# Reading a minibinder's interface with a cyclophilin-like domain

We begin with a 91-residue minibinder that lays its first two helices across the strands and loops of its target, a cyclophilin-like domain-containing protein from Bacteroidota.

The target: MEQNIIRLTVNGDKTFTATLADNRSARTLKEQLAKGDITVRMEDYGGMEKVGPLDTALPRCDERIETAPGDLILYQGRYFVIYYAANVWSLTRLGKIDNVDGSGLKSALGEGIVTVTLSLAH

The starting design: SKKAKKLVKRVKKYVKMIKEFLKKLFNGDKDPIVLEHLENMIENLDETLEKLKEAMEDVKGNKKLYRIAKYYYKKGKKLLKVAKKIYKAAQ

In silico complex, binder last:
């Protein structure tokens, strides 16, 4: 369980931990992070999510899910998504940010473009 | 009641997102992710509106909730029609 924890660093400052999902997509992400941190430039969509492209695509494990605040999502195999609201979509679950609610997460991510760095929590 | 309120909240969110993606298209943002998000939001709004219409029959006795649900149902249906046309034209 601890070995499936990653860290998200927002704009080089605020940090969160997240627990990776148990699927092929999340395991591939963990393998990529073992080779180096991943930095994603993300923008707000609809006041519901931050979205940013990955340099290296991940395998898809899409299923119909309802998102919740803190959900880490892979969209179309190419986009890293942080949800801070509920939405129903065919999505790949990557993980979930630990111990946050939607308003706290939205406040920390802000309204504009943010840079999020993903790293192994060791 | 709880079902109808939850569906109204989802309609409001999907309407907001569709408007944002339509604005991106009108401003010349041709990123494929914009079109893919718009398609997905259109499909989700369409399904949610069908469920809202069904849930509205169960709450006719709650005049305030019924009026709110009817307002967002009509608003959502109008936007859905426009968004489908714009999506097709952008293909």
């Amino acid at each position: 369980m601890e070995q499936n924890i990653i860290r998200l660093t927002v704009n080089g400052d605020k940090t969160f931990t997240a627990t990776l999902a148990d699927n092929r997509s999340a395991r591939t992400l963990k393998e990529q992070l073992a080779k180096g941190d991943i930095t994603v430039r993300m923008e707000d969509y609809g006041g519901m999510e931050k979205v940013g492209p990955l340099d290296t695509a991940l395998p898809r494990c899409d299923e119909r899910i309802e998102t919740a605040p803190g959900d880490l999502i892979l969209y179309q195999g190419r986009y890293f998504v942080i949800y801070y609201a509920a939405n129903v979509w065919s999505l790949t679950r990557l993980g979930k940010i630990d111990n946050v609610d939607g308003s706290g997460l939205k406040s920390a991510l802000g309204e504009g473009i943010v840079t999020v760095t993903l790293s192994l929590a060791h | 009641s709880k079902k109808a309120k939850k569906l109204v909240k989802r309609v409001k969110k999907y309407v907001k997102m569709i408007k944002e993606f339509l604005k991106k298209l009108f401003n010349g943002d041709k990123d494929p992710i914009v079109l893919e998000h718009l398609e997905n939001m259109i499909e989700n709004l369409d399904e949610t509106l069908e469920k809202l219409k069904e849930a509205m029959e169960d709450v006719k006795g709650n005049k305030k909730l019924y009026r709110i649900a009817k307002y967002y149902y009509k608003k959502g249906k109008k936007l859905l029609k426009v968004a489908k046309k714009i999506y097709k034209a952008a293909q």

On helix 1, M17 and F21 cover the target's Y45, G46 and M48, while R10 pairs with target E66. On helix 2, I33 and H37 meet an aromatic patch of target Y45, Y75, Y79 and W89, and N44 hydrogen-bonds to the backbone of target V88.

All the structures and binding effects here are computed, not measured. Each step makes one or more swaps in the binder and compares the result with the running best.

## Step 1: H37E

For H37E, the model expects binding to fall. The histidine rests against target Y45, Y75 and W89, and with glutamate the binder cannot be placed reliably. A negative charge probably suits these rings poorly, so H37 stays.

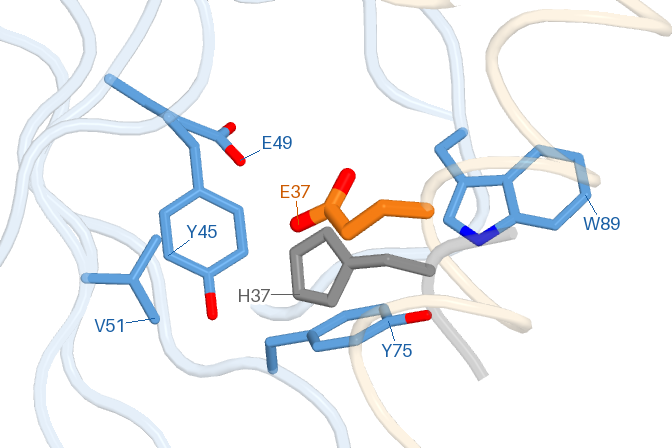
H37E, with the old side chain gray, the new one orange, and target Y45, E49, V51, Y75 and W89 blue. Each close-up shows one of several predicted models, with close polar atoms joined by dashes; the discussion ignores those that don't recur across predictions.

## Step 2: D31V

Of the two, the running best and the D31V variant, the better predicted binder is the running best. This loop aspartate only grazes target Y79, yet valine leaves the docking uncertain. So slight a contact doesn't explain the loss.

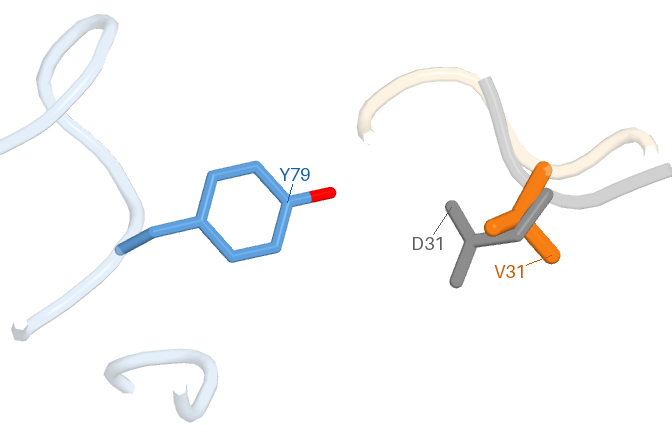
D31V beside target Y79.

## Step 3: F21L

The modelled interface after F21L is plausibly as stable as before. Leucine leans on target Y45 as phenylalanine does, suggesting a ring is optional here, although binder E47 loses its salt bridge to target R64. We keep F21.

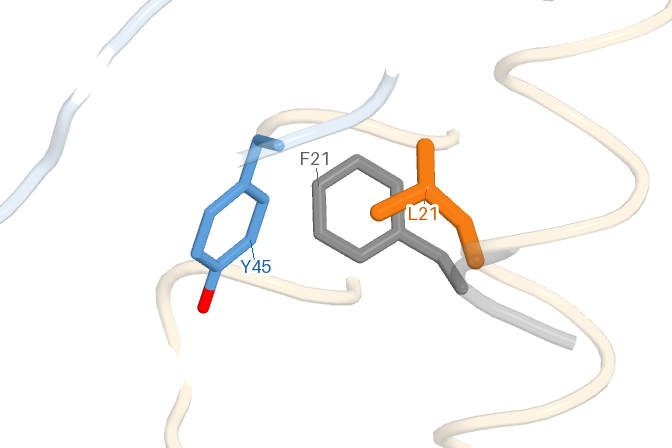
F21L beside target Y45.

## Step 4: I33D

I33D is predicted to leave this binder far less able to bind. Isoleucine nestles among target Y45, Y75 and Y79, whereas aspartate yields no convincing complex. The likely cost is burying a charge against those rings, and we set the swap aside.

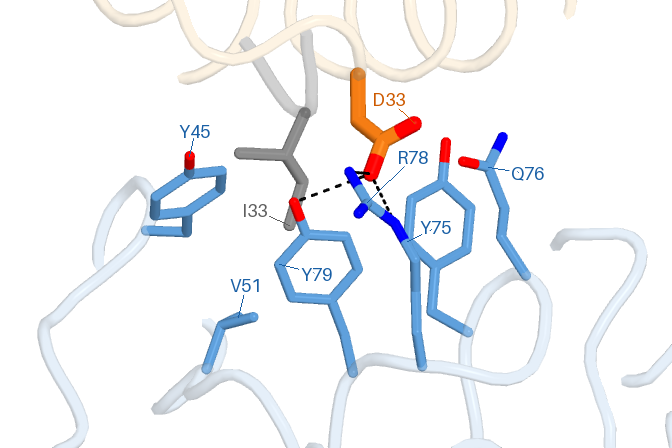
I33D among target Y45, V51, Y75 and Y79.

## Step 5: K24Q

For this binder, K24Q helps predicted binding. The lysine on helix 1 brushes target Y45, and glutamine brushes target D44 and G46 instead. Elsewhere, binder F21 reaches target G46, and binder D31 and V34 engage target Y45, while binder I33 and H37 give up some tyrosine contact. The benefit may therefore be indirect. This becomes the running best.

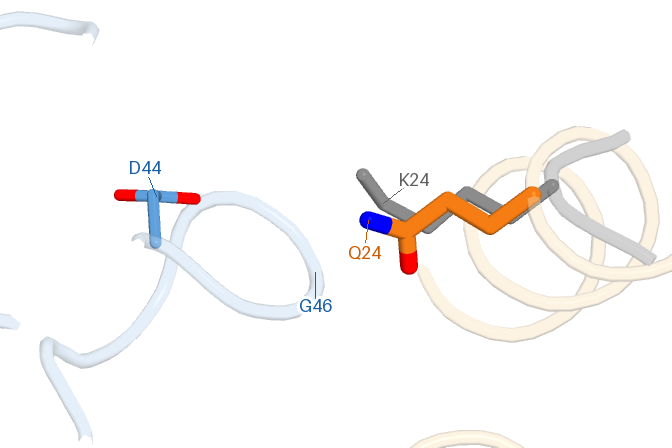
K24Q near target D44 and G46, with the old binder laid onto the new pose.

## Step 6: F21M, H37S and N40V

F21M, H37S and N40V: a much worse binder in the prediction. In the running best, H37 hydrogen-bonds to target E49, and N40 to target N87 and the V88 backbone. Serine is shorter, valine's side chain cannot hydrogen-bond, and no dependable arrangement emerges. We drop all three without being able to single one out.

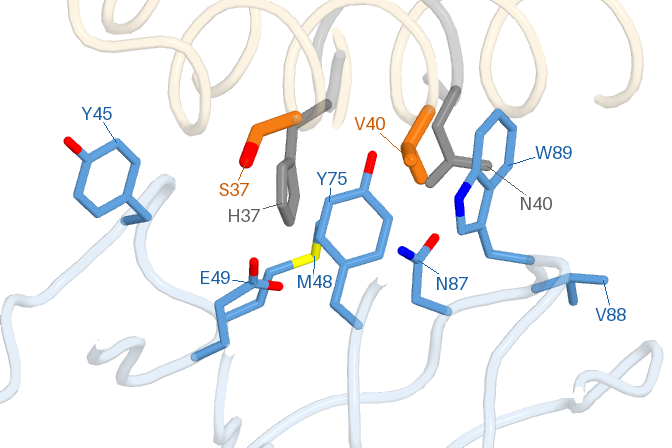
H37S and N40V with target Y45, E49, Y75, N87, V88 and W89.

## Step 7: F21H, I33D and N44T

For F21H, I33D and N44T, the model expects binding to fall sharply. The swaps alter hydrophobic residues touching target Y45 and an asparagine bonded to target N87 and V88, and the binder's position becomes unclear. I33D was damaging alone, so we learn little about its companions. None is kept.

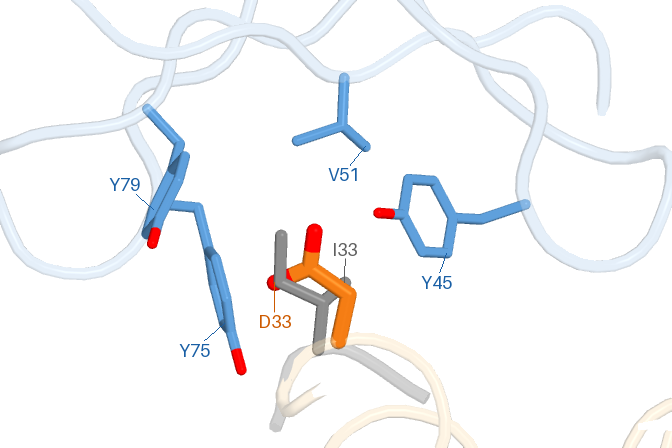
I33D near target Y45, V51, Y75 and Y79, with the variant laid onto the earlier pose.

## Step 8: E47Y

Between the running best and the E47Y variant, the better computed binder is the variant. The glutamate on helix 2 forms a salt bridge with target R64, while tyrosine finds no lasting partner. Binder M41 does gain contact with target M48 and N87, but the tyrosine's own contacts cannot explain the improvement. We carry Y47 forward.

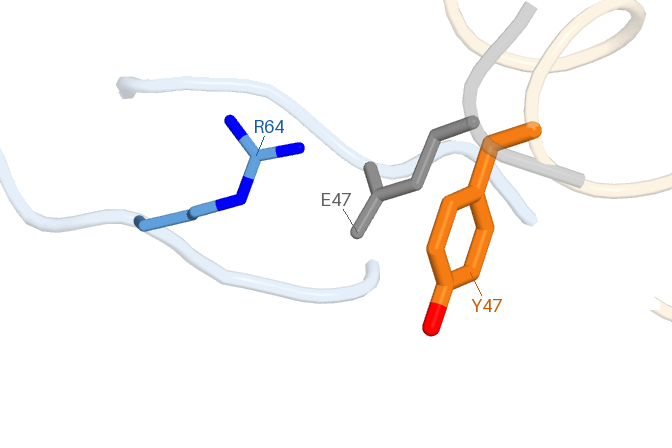
E47Y beside target R64.

## Step 9: I33Y

The interface after I33Y is predicted to be far less stable. Isoleucine fits against target Y45 and Y79, and with tyrosine the model finds no trustworthy fit. Perhaps the larger ring lacks room with the binder's present side chains and seating. The running best stands.

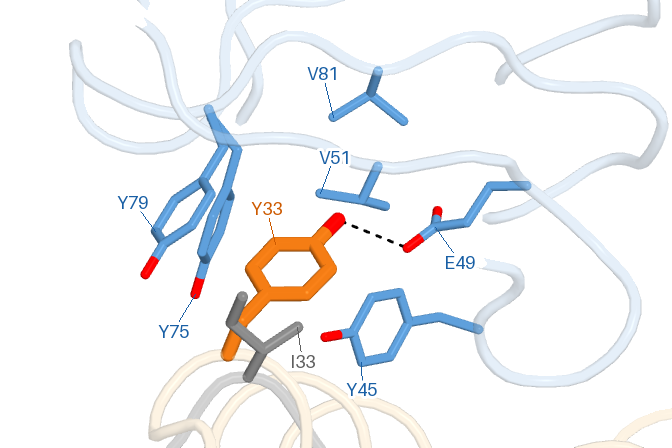
I33Y among target Y45, E49, V51, Y75, Y79 and V81.

## Step 10: R10K, M17F and N40T

R10K, M17F and N40T are expected to leave this binder much less able to bind. The original residues meet target E66, M48 and the stretch from N87 to W89, respectively; the variant has no clear placement. Threonine may fall short, or phenylalanine may crowd the surface, but we can't separate these effects. We discard the set.

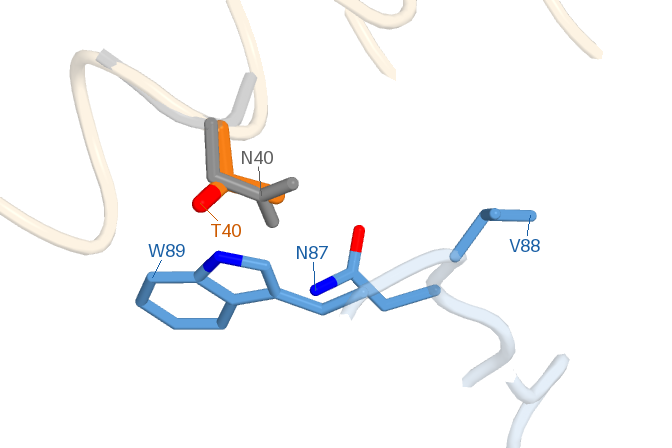
N40T near target N87, V88 and W89, with the variant laid onto the earlier pose.

## Step 11: F21L, Q24K and I33Y

For this binder, F21L, Q24K and I33Y together greatly help predicted binding. The binder shifts, and Y33 settles among target Y45, V51, Y75, Y79 and W89, hydrogen-bonding to target E49. Binder L21 keeps contact with target Y45, and K24 trades glutamine's bonds to the target backbone for a salt bridge with target E43.

Notice that F21L alone was neutral, I33Y alone was very costly, and Q24K undoes an earlier gain. The smaller leucine may permit a shift that accommodates tyrosine, but the credit belongs to the combination, our new running best.

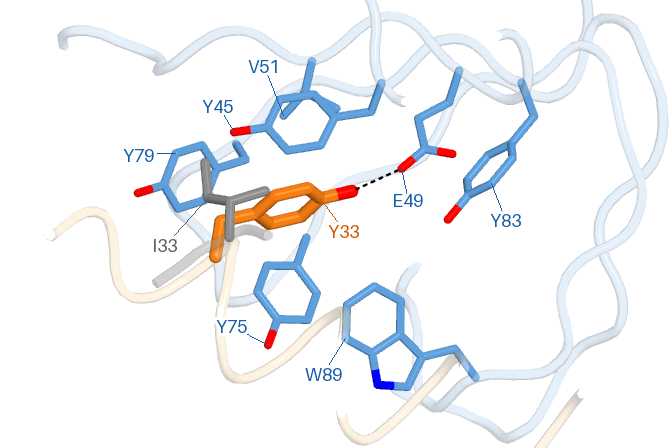
I33Y among target Y45, E49, V51, Y75, Y79, Y83 and W89.

## Step 12: E36D

E36D: essentially no change in predicted binding. Both acids hydrogen-bond from helix 2 to target Y75, which may explain the tie. Aspartate also touches target W89, while binder Y14 loses its bond to the backbone of target A86. We keep E36.

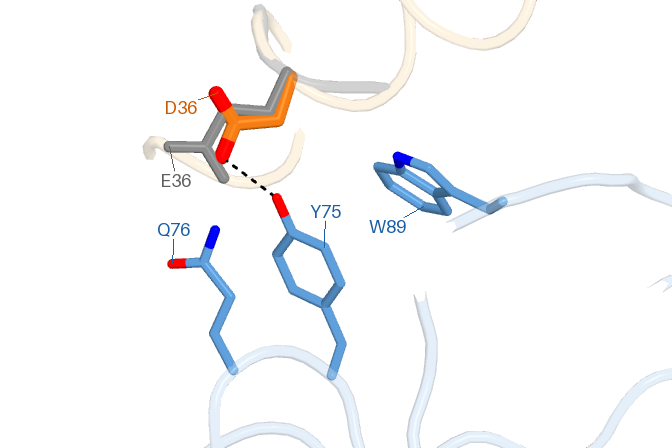
E36D with target Y75, Q76 and W89.

## Step 13: K13F

For K13F, the model expects binding to fall. The lysine on helix 1 skims target M48 and A85; phenylalanine presses against both and target G47. However, binder E20 loses its bond to target G46, and binder D31 and Y33 lose interactions with target Y79. The local gain seems to cost more elsewhere, so K13 stays.

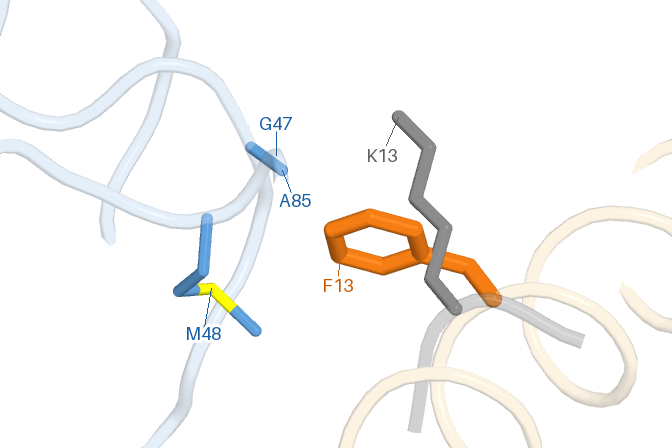
K13F with target G47, M48 and A85.

## Step 14: E36M

Of the running best and the E36M variant, the better predicted binder is the running best, by far. Methionine cannot reproduce glutamate's hydrogen bond to target Y75, and the docking becomes unreliable. Since aspartate is tolerated, the carboxylate probably matters more than its reach.

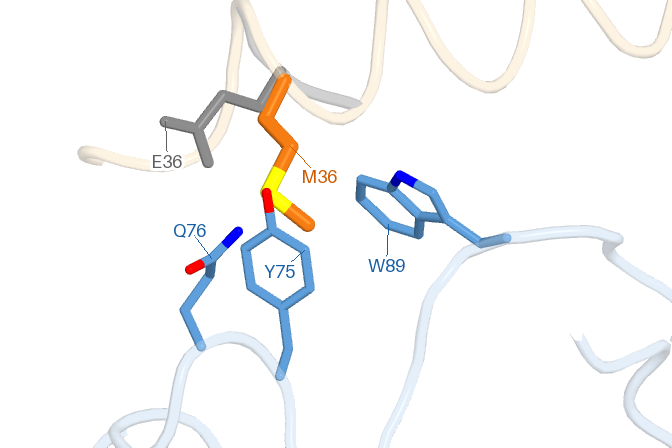
E36M near target Y75, Q76 and W89, with the variant laid onto the earlier pose.

## Step 15: M17K, N40V and N44E

The modelled interface after M17K, N40V and N44E is plausibly far less stable. A charge replaces the methionine covering target Y45, G46 and M48, and the amides bonded to target N87 and V88 disappear. No credible complex results. Any of these swaps could be responsible, and we keep none.

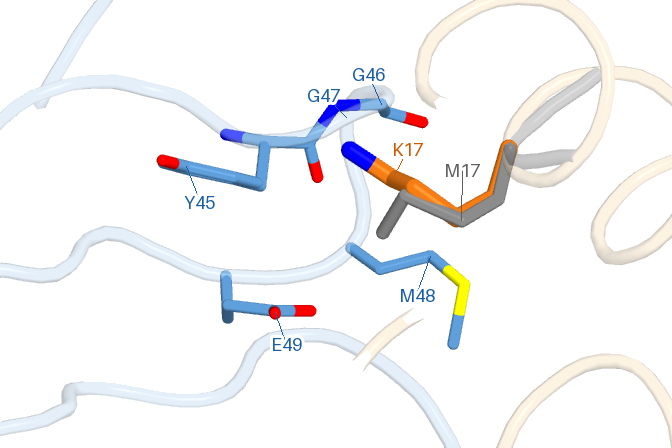
M17K near target Y45 through E49, with the variant laid onto the earlier pose.

## Step 16: K16Q

K16Q is expected to leave this binder about as able to bind as before. On helix 1, glutamine turns a glancing contact with target G46 into a hydrogen bond to its backbone. Binder Y14 loses its bond to target A86, possibly offsetting that. We retain K16.

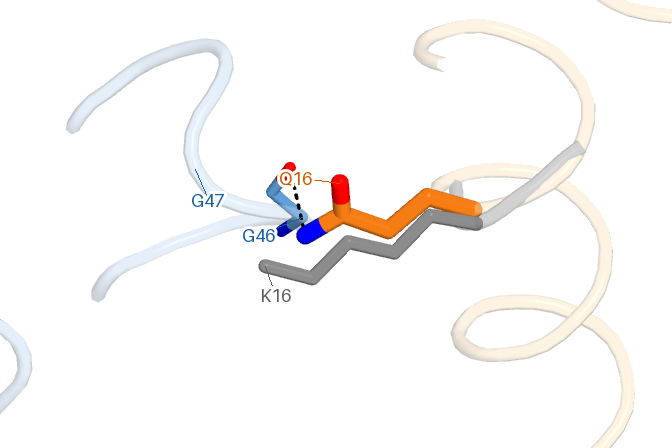
K16Q beside target G46 and G47.

## Step 17: K13Q, K24R and E36D

For this binder, K13Q, K24R and E36D help computed binding. Arginine preserves the salt bridge to target E43 and adds hydrogen bonds to target Y45 and the D44 backbone. Binder Q13 remains peripheral, and D36 adds contact with target W89. Arginine is a tempting explanation, but no variant isolates it. All three go forward.

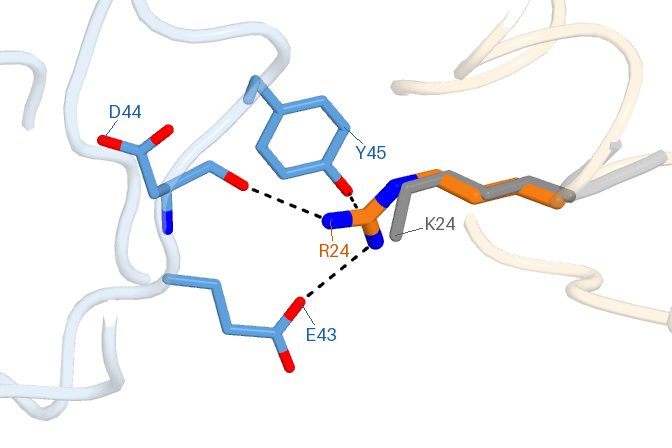
K24R with target E43, D44 and Y45.

## Step 18: R10Q

R10Q: about the same predicted binding. Arginine's salt bridge to target E66 gives way to a faint contact, suggesting that this charge pair contributes little. The running best is unchanged.

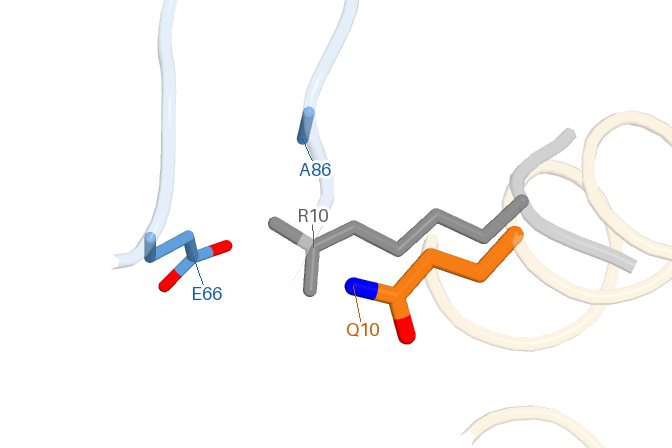
R10Q with target E66 and A86.

## The overall best

The design from step 17 ranks highest, with far better predicted binding than the start. It carries K13Q, F21L, K24R, I33Y, E36D and E47Y.

Its sequence: SKKAKKLVKRVKQYVKMIKELLKRLFNGDKDPYVLDHLENMIENLDYTLEKLKEAMEDVKGNKKLYRIAKYYYKKGKKLLKVAKKIYKAAQ

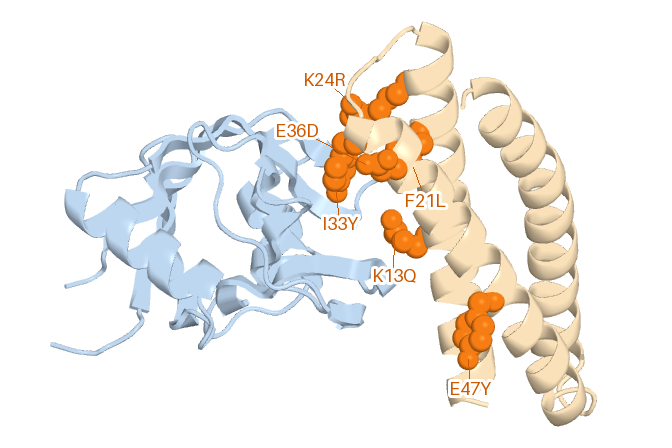
The final complex, with the target pale blue, the binder pale orange, and side chains that differ from the start as orange spheres.

## What this target wants

The predictions favor covering the target's aromatic patch with hydrophobic side chains and surrounding them with hydrogen bonds. On the binder, that means methionine at 17, leucine at 21 and tyrosine at 33, though the tyrosine is favored only alongside L21 and a basic residue at 24, which pairs with target E43.

Around that core, they favor binder D31 facing target Y79, an acid at 36 facing target Y75, and H37 facing target E49 and W89. Asparagines at 40 and 44 hold target N87 and V88, although they, like binder M17, were changed only in groups. Tyrosine is preferred at 47, and the salt bridges to target R64 and E66 look dispensable.

The predictions argue against aspartate at binder position 33, glutamate at 37, valine at 31, methionine at 36 and phenylalanine at 13. Above all, they favor choosing positions 21, 24 and 33 together.